# Designing an antibody Fv against a MerR family regulator

How does an antibody grip a helical surface where acidic, basic and aromatic side chains lie close together? Each charge it covers needs a polar partner to make up for lost water, while the rings need close nonpolar packing. This is the problem posed by the target here, a MerR family transcriptional regulator from Pseudomonadota. All structures and binding outcomes below are computed, and none has been measured.

Target sequence: MKISELAERTGLSAHTIRYYERIGLMPPAPRNGATHRQYDERALNWIEFLGRLKTTGMPIRQMLRYAELRAAGPSSNAERKALLSEHRDAVRQHVEELIACLEVLGAKIASYDD

Starting Fv, with heavy chain (HC) and light chain (LC) variable domains: VH: QVQLQESGPGLVKPSETLSLTCTVSGGKGSIDAYIWGWIRQPPGKGLEWIGSIFDSVFIYYNPSLKSRVTISVDTSKNQFSLKMNSMTAADTAVYYCARLKHVFDSDGRAGFGKKFVYWGQGTLVTVSS VL: QSALTQPPSVSGAPGQRVAISCTGSSANIGAGNLVHWYQQLPRTAPKLLIYGNDKRASGVPDRFSGSQSGTSASLVITGLQPEDEADYFCQSYDNSLYATVFGTGTKVTVL

Predicted structure:
């Protein structure tokens, strides 16, 4: 698929996809001859994964570190797992904090019914 | 044309470990770039998702099986594997490997429920003395 | 016990319409999680039929259609053909089980 279709299917702009390639979050797409980038299911899988890291608040520098380790191949599996485990634990703690905030918000909302 | 083939023992003794391998052929690039899964179907019954793997390290297990299951990838052999410990008669089933794909909604977001697009032919595993 | 419940069987004559329900809950279909459908011919692996509630997989005839409303989904076969005799399974994701779940399965019989 072309970059425009990838952008449409992922909800990203073509500019964002090119930016990801420039900074090393995505490997360069193979070109169809000399002119056009060609993307496939692999790009969809990778962008979806990056989106989940971004939505859960992973800093861009950690995302870049992950991408660098991934490019090194299976020898980096343990370090990649450690990086993701640390992020998961931070996200779990943040979810617990948000649940506590919901209780406070709910009590405040209910106070306007008095 | 992507093809998947399950291999492993058809008979496993109770309490032993099942070890299955799925060999992937006809695909492009490293199998790490794709999402793979294991599903089982007891004879005459429905389907049960066992787990999935992406990028060698993103492994999701059905929580009902998580304590007994390990999924892994060997990129050099284009294979991914299932190990299931402490097998019982209740684990007798046809075991399938599959390639999963994201499904995007009208807003361009992918949900948690992936579609199972390419399936192996399945291998019957019987747990018996 | 199953998160997605289907009727055990439905039947119809050739050319008729049959519908297969997939009844879920607020934890799966009712949470907005997409529904996929699979056809399983005897002694074969399942085959993707419908995905994303209503989209047909490649090569699937337009007599197959899917829909979703509330906590349930439906697969409809119009113009029923003898080759449609198979088992059909729905699939979604369950937020409370943290798992992909499949429906209980429906055998379609062509009379």
């Amino acid at each position: 698929m072309k970059i425009s279709e990838l952008a449409e299917r992922t909800g990203l702009s073509a500019h964002t996809i090119r930016y990801y390639e420039r900074i090393g979050l995505m490997p360069p797409a193979p070109r169809n001859g000399a002119t056009h980038r060609q993307y496939d299911e692999r790009a969809l899988n990778w962008i979806e994964f990056l989106g989940r890291l971004k939505t859960t608040g992973m800093p861009i520098r950690q995302m870049l570190r992950y991408a660098e380790l991934r490019a090194a191949g299976p020898s980096s599996n343990a370090e990649r797992k450690a990086l993701l485990s640390e992020h998961r634990d931070a996200v779990r703690q943040h979810v617990e904090e948000l649940i506590a905030c919901l209780e406070v918000l709910g009590a405040k909302i209910a106070s306007y019914d008095d | 044309q992507v093809q998947l083939q399950e291999s492993g023992p058809g008979l496993v003794k109770p309490s032993e470990t099942l070890s299955l391998t799925c060999t992937v052929s006809g695909g492009k690039g490293s199998i790490d770039a794709y999402i793979w899964g294991w599903i089982r179907q007891p004879p005459g019954k429905g389907l049960e998702w066992i787990g999935s793997i992406f990028d060698s390290v993103f492994i999701y297990y059905n929580p009902s099986l998580k304590s007994r299951v390990t999924i892994s990838v060997d990129t050099s052999k284009n294979q991914f594997s299932l190990k299931m410990n402490s097998m019982t008669a209740a684990d007798t089933a046809v075991y399938y490997c599959a390639r999963l794909k994201h499904v995007f909604d009208s807003d361009g977001r992918a949900g948690f429920g992936k579609k199972f697009v390419y399936w192996g032919q399945g291998t019957l595993v019987t747990v018996s003395s | 016990q199953s998160a997605l419940t289907q009727p055990p069987s439905v039947s119809g004559a050739p050319g008729q319409r049959v519908a297969i329900s997939c009844t879920g809950s607020s934890a799966n279909i009712g949470a907005g999680n997409l529904v996929h459908w699979y056809q399983q011919l005897p002694r074969t692996a399942p085959k993707l039929l419908i995905y994303g509630n209503d989209k047909r997989a490649s090569g699937v005839p337009d007599r197959f259609s899917g829909s979703q409303s509330g906590t349930s989904a439906s697969l409809v076969i119009t113009g029923l053909q003898p080759e449609d005799e198979a088992d059909y399974f729905c699939q979604s994701y369950d937020n409370s089980l943290y798992a992909t779940v499949f429906g209980t399965g429906t055998k379609v019989t062509v009379l």

Residues are numbered sequentially along each chain, not by an antibody numbering scheme.

The starting interface is built from the HC loops. In CDR-H1, HC Ala33, Tyr34 and Ile35 cover target Glu41, Arg42 and Asn45. In CDR-H2, HC Phe54 and Phe58 meet an aromatic patch around target Phe49, and HC Asp55 pairs with target Arg70 and Arg80. In CDR-H3, HC Arg99 and Lys101 pair with target Glu41, while the rest of the loop reaches toward target Arg9, Leu44 and Glu48.

Variant 1. The HC Asp32 to Glu variant, set against the starting design, is predicted to be a roughly equivalent binder. The aspartate, in CDR-H1, only grazes target Arg70. Glutamate, one methylene longer, forms a salt bridge with target Arg80, and elsewhere HC Thr75 comes to rest on target Pro74. The new ion pair may only repay the cost of desolvating and ordering a flexible side chain. HC Asp32 stays.

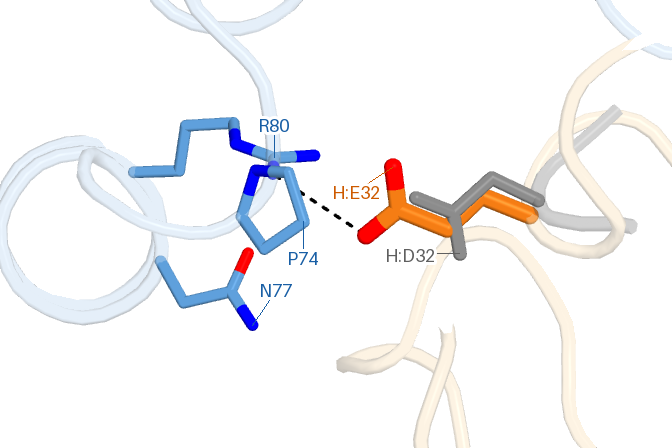
HC Asp32 to Glu, with the old side chain in gray, the new one in orange, and target Pro74, Asn77 and Arg80 in blue. Here and below, any dashes link polar atoms that lie close in one sampled model; a bond that most other predictions lack is treated as absent in the text.

Variant 2. It seems that HC Phe104 to Tyr, placed in the starting design, is favorable to predicted binding. This CDR-H3 phenylalanine lies against target Arg9 and Leu44. Tyrosine keeps those contacts and also meets target Glu48, with which it forms a hydrogen bond. The likely benefit is that the ring goes on packing while its hydroxyl serves a nearby carboxylate. The mutation is carried forward into the best design so far.

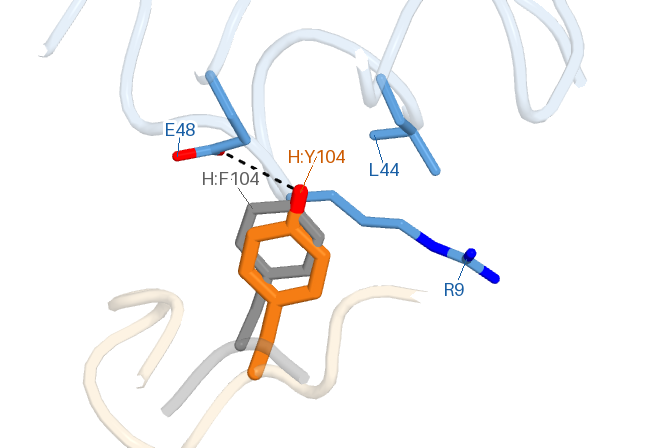
HC Phe104 to Tyr, with target Arg9, Leu44 and Glu48.

Variant 3. Of the two, the best design so far and the HC Asp55 to Ser variant, neither is clearly the better predicted binder. The CDR-H2 aspartate forms salt bridges with target Arg70 and Arg80, a hydrogen bond with target Tyr66, and a backbone hydrogen bond with target Arg80. The small, neutral serine has no lasting contact, and the Fv adopts a different pose. The tie therefore compares different arrangements and does not show that aspartate is dispensable in the original one. HC Asp55 is retained.

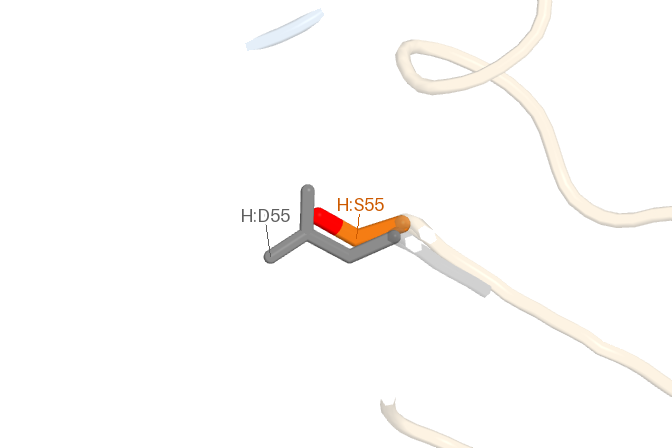
HC Asp55 to Ser, with the old binder overlaid on the new pose and no target residue near enough to draw.

Variant 4. Within the binder, the HC Asp55 to Glu mutation greatly decreases predicted affinity. Where aspartate engages target Tyr66, Arg70 and Arg80, the glutamate variant cannot be placed on the target with confidence, so it has no contacts to interpret. Keeping the charge is evidently not enough. Since the short serine is tolerated, albeit in another pose, the extra length may be the difficulty. The mutation is dropped.

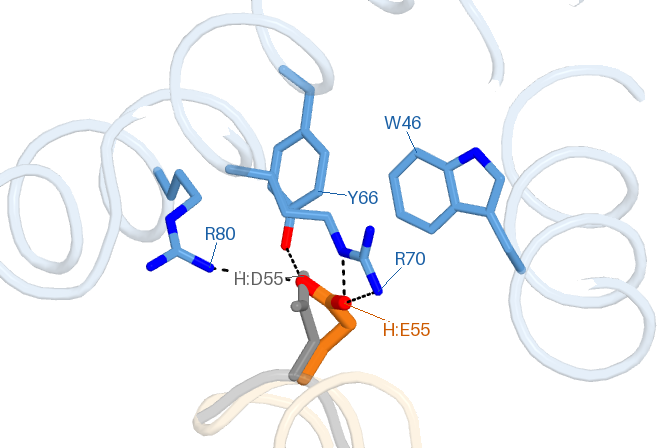
HC Asp55 to Glu, with target Trp46, Tyr66, Arg70 and Arg80.

Variant 5. A quick look at HC Asp107 to Arg suggests that it helps predicted binding. Neither side chain at this CDR-H3 position holds a steady contact with the target, so the contacts do not explain the gain. Reversing the charge might suit a loop that faces target Glu41 and Glu48, or might alter the loop's shape, but both ideas are conjecture. HC Arg107 joins Tyr104 in the best design so far.

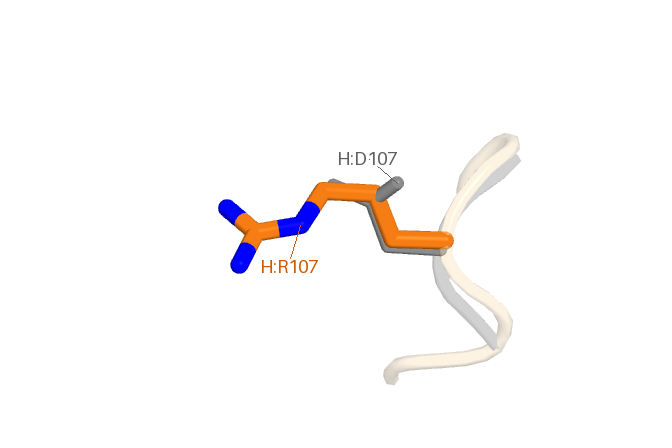
HC Asp107 to Arg, with no target residue close enough to be shown.

Variant 6. The HC Gly29 to Lys variant, set against the best design so far, is a weaker predicted binder. The glycine, in CDR-H1, just brushes target Arg42. With lysine the pose changes, and the new side chain lies against target Ala110, outside the original site. Glycine permits backbone angles that other residues find costly, so its replacement may disturb the loop. HC Gly29 stays.

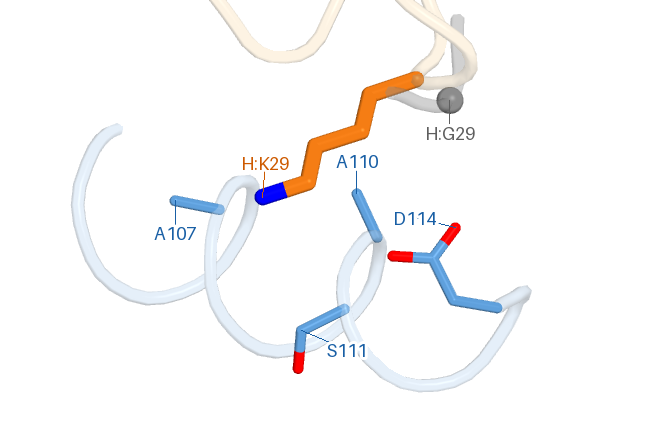
HC Gly29 to Lys, with the old binder overlaid on the new pose, beside target Ala107, Ala110, Ser111 and Asp114.

Variant 7. It seems that HC Leu100 to Tyr, placed in the best design so far, is unfavorable to modelled binding. Both residues make only glancing contact with target Glu41 from the base of CDR-H3. The differences appear elsewhere: HC Tyr34 gains a hydrogen bond to target Arg42, but HC Phe54 leaves target Trp46, and HC Tyr104 loses its hydrogen bond to target Glu48. The bulkier ring probably shifts the surrounding loops, costing more than it adds. HC Leu100 is kept.

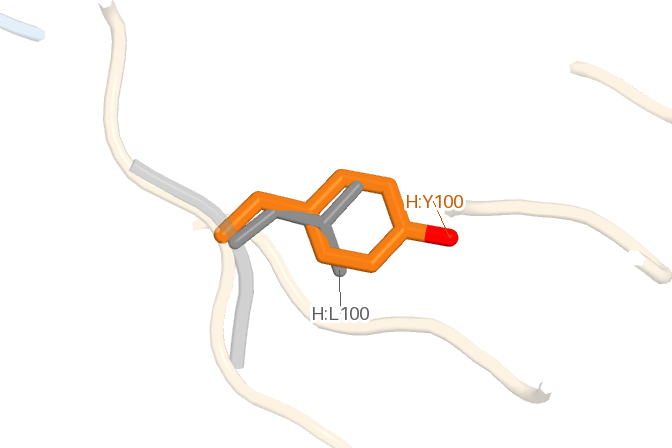
HC Leu100 to Tyr, with no target residue within drawing range.

Variant 8. Between the best design so far and the HC Tyr34 to Met variant, the better predicted binder is the former, by a wide margin. The CDR-H1 tyrosine rests against target Glu41 and Arg42, whereas methionine yields no reliable pose. A flat, rigid ring can support the aliphatic stems of charged side chains, and a flexible thioether plausibly cannot offer the same surface. The mutation is discarded.

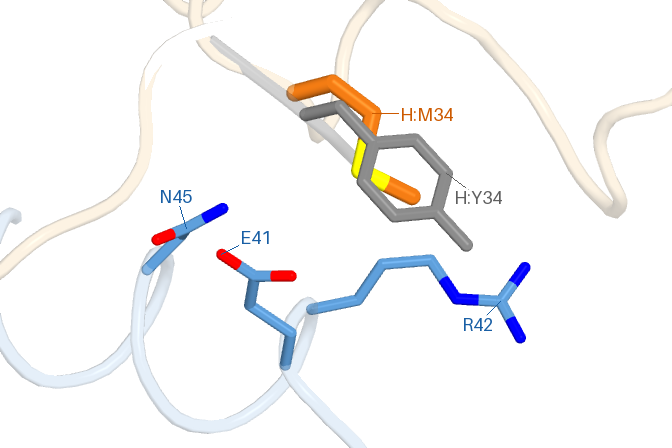
HC Tyr34 to Met, with target Glu41, Arg42 and Asn45.

Variant 9. Within the binder, the HC Phe54 to Tyr mutation sharply decreases computed affinity. The CDR-H2 phenylalanine nestles against target Asn45, Trp46 and Phe49. With tyrosine the Fv sits differently: the ring meets target Leu102 and Glu103, and the residue hydrogen bonds to the Leu102 backbone. The original patch may have neither room nor a suitable partner for a hydroxyl, unlike the surroundings of HC position 104. HC Phe54 remains.

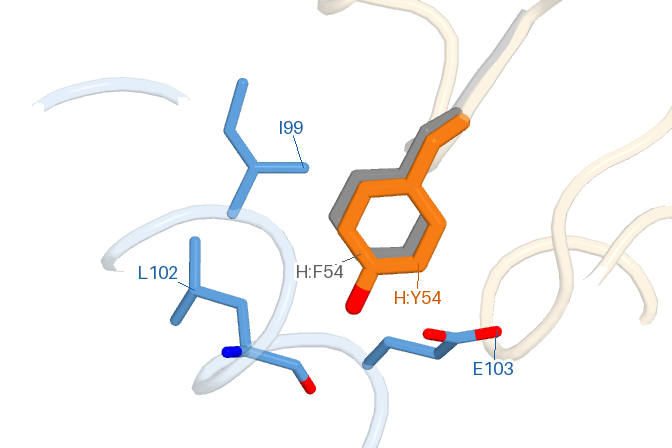
HC Phe54 to Tyr, with the old binder overlaid on the new pose, beside target Ile99, Leu102 and Glu103.

Variant 10. In brief, HC Tyr34 to His seems to hurt predicted binding badly. The tyrosine's packing against target Glu41 and Arg42 disappears, histidine finds no stable partner, and the pose changes. Histidine is aromatic, but smaller and more polar. Taken with the methionine result, this suggests that the position depends on tyrosine's particular size and shape. HC Tyr34 is retained.

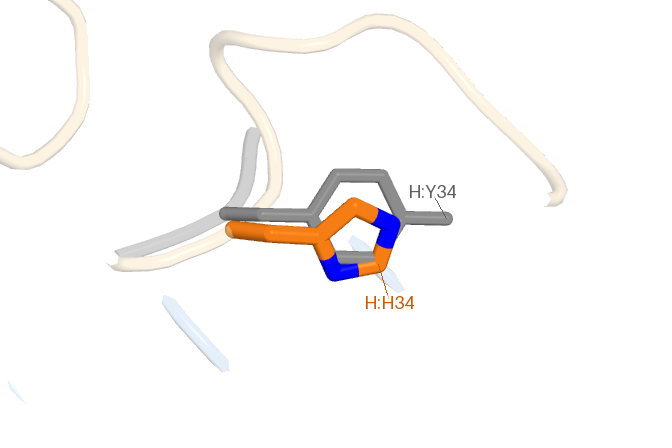
HC Tyr34 to His, with the old binder overlaid on the new pose and no target residue near enough to show.

Variant 11. The HC Phe58 to Tyr variant, set against the best design so far, is a stronger predicted binder. In the starting design this CDR-H2 ring also touches target Tyr66 and Leu84, but by now its steady partner is target Phe49, and tyrosine keeps that same contact. No new hydrogen bond accounts for the gain. Perhaps the ring's tip is partly exposed, where a hydroxyl can stay hydrated. HC Tyr58 is carried forward with Tyr104 and Arg107.

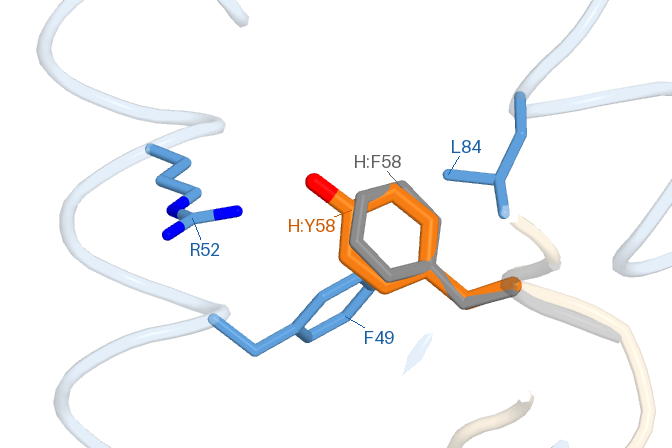
HC Phe58 to Tyr, with target Phe49, Arg52 and Leu84.

Variant 12. It seems that HC Ser56 to Glu, placed in the best design so far, is unfavorable to predicted binding. The CDR-H2 serine lightly touches target Asn77 and Arg80. Glutamate packs against and hydrogen bonds to the asparagine, and forms a salt bridge with the arginine, so the contacts alone would suggest a gain. Desolvating another carboxylate next to HC Asp55, which already engages target Arg80, may cost more than it returns. HC Ser56 stays.

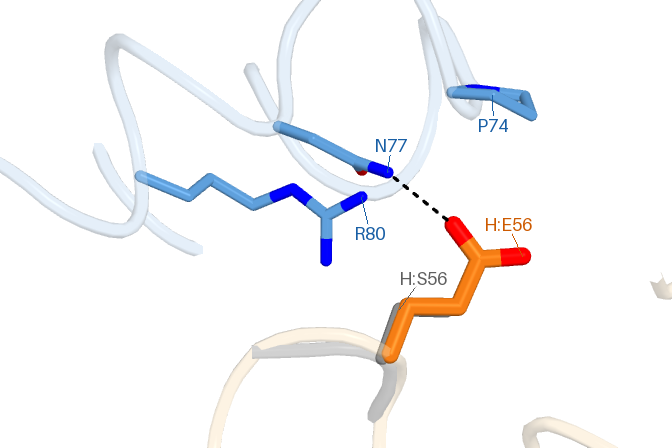
HC Ser56 to Glu, with target Pro74, Asn77 and Arg80.

Variant 13. Of the two, the best design so far and the HC Tyr104 to Lys variant, the former is expected to bind better. Tyrosine lies against target Arg9, Leu44 and Glu48 and hydrogen bonds to the last. Lysine merely skims target Arg9 and, despite its charge, forms no salt bridge with the glutamate. It appears to give up both the packing and the polar partner without replacing either. HC Tyr104 is kept.

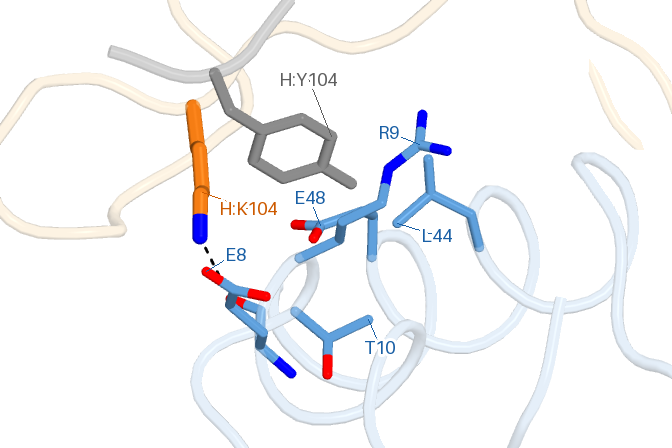
HC Tyr104 to Lys, with target Glu8, Arg9, Thr10, Leu44 and Glu48.

Variant 14. Within the binder, the HC Ser56 to Ile mutation decreases modelled affinity. Isoleucine presses against target Asn77 and Arg80, which serine hardly reaches. HC Asp32 gains a backbone hydrogen bond with target Arg70, and HC Asp55 gains packing against target Tyr66. However, HC Asp55 loses its backbone hydrogen bond with target Arg80, and HC Val57 comes away from target Asn77 and Arg80. Since glutamate also fares worse, a larger side chain here may crowd its neighbors, whatever its polarity. The mutation is not kept.

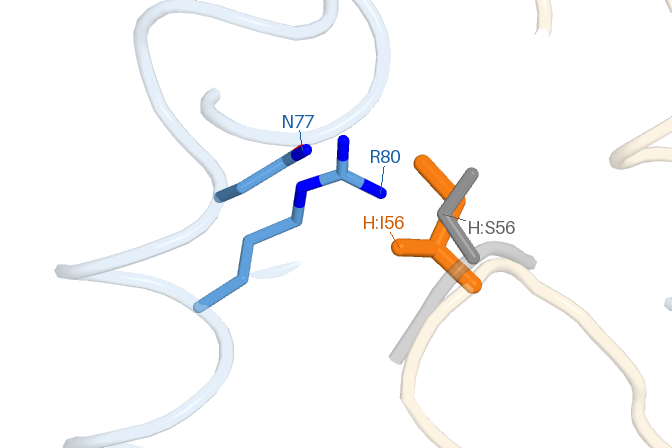
HC Ser56 to Ile, with target Asn77 and Arg80.

Variant 15. At a glance, HC Tyr104 to Arg seems about neutral for predicted binding. Arginine gives up the ring's packing against target Arg9 and Leu44, but forms a salt bridge with target Glu48, hydrogen bonds to the backbone of target Arg9 and Thr10, and lies against that threonine. HC Gly111 also gains a backbone hydrogen bond with target Arg52. The broad guanidinium group apparently compensates for the lost ring in a way that lysine's amine does not. With no clear gain, HC Tyr104 stays.

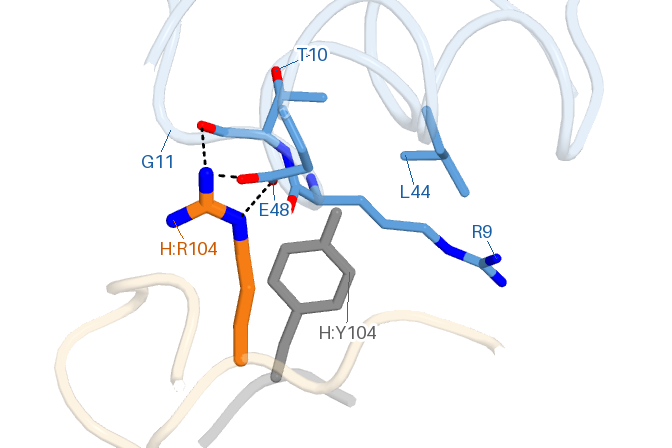
HC Tyr104 to Arg, with target Arg9, Thr10, Gly11, Leu44 and Glu48.

The best design overall is variant 11, which combines HC Phe58 to Tyr, Phe104 to Tyr and Asp107 to Arg with an unchanged LC. It is predicted to bind far better than the starting design, and its interface is modelled with confidence.

Final sequence: VH: QVQLQESGPGLVKPSETLSLTCTVSGGKGSIDAYIWGWIRQPPGKGLEWIGSIFDSVYIYYNPSLKSRVTISVDTSKNQFSLKMNSMTAADTAVYYCARLKHVYDSRGRAGFGKKFVYWGQGTLVTVSS VL: QSALTQPPSVSGAPGQRVAISCTGSSANIGAGNLVHWYQQLPRTAPKLLIYGNDKRASGVPDRFSGSQSGTSASLVITGLQPEDEADYFCQSYDNSLYATVFGTGTKVTVL

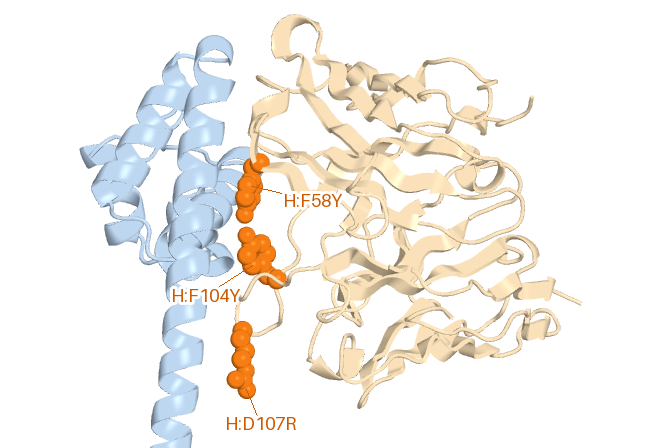
The final complex, with the target in pale blue, the binder in pale orange, and HC Tyr58, Tyr104 and Arg107 as orange spheres.

Against this target, the predictions favor aromatic rings matched closely to their surroundings. They prefer tyrosine at HC 34 against target Glu41 and Arg42, phenylalanine at HC 54 against target Asn45, Trp46 and Phe49, and tyrosine at HC 58 beside target Phe49. At HC 104 they favor a side chain that bonds to target Glu48 while also engaging the region around target Arg9, as tyrosine and arginine both do.

Around these rings, the favored design pairs HC Asp55 with target Arg70 and Arg80. It also keeps HC Arg99 and Lys101 opposite target Glu41, although no variant tests those positions. Arginine is preferred to aspartate at HC 107, without any steady contact.

The predictions argue against methionine or histidine at HC 34, a hydroxyl on the ring at HC 54, a longer acid at HC 55, lysine at HC 104, and the larger side chains tried at HC 29, 56 and 100. On this surface, an added contact is no guarantee of better predicted binding, and every favored mutation leaves the existing pose in place.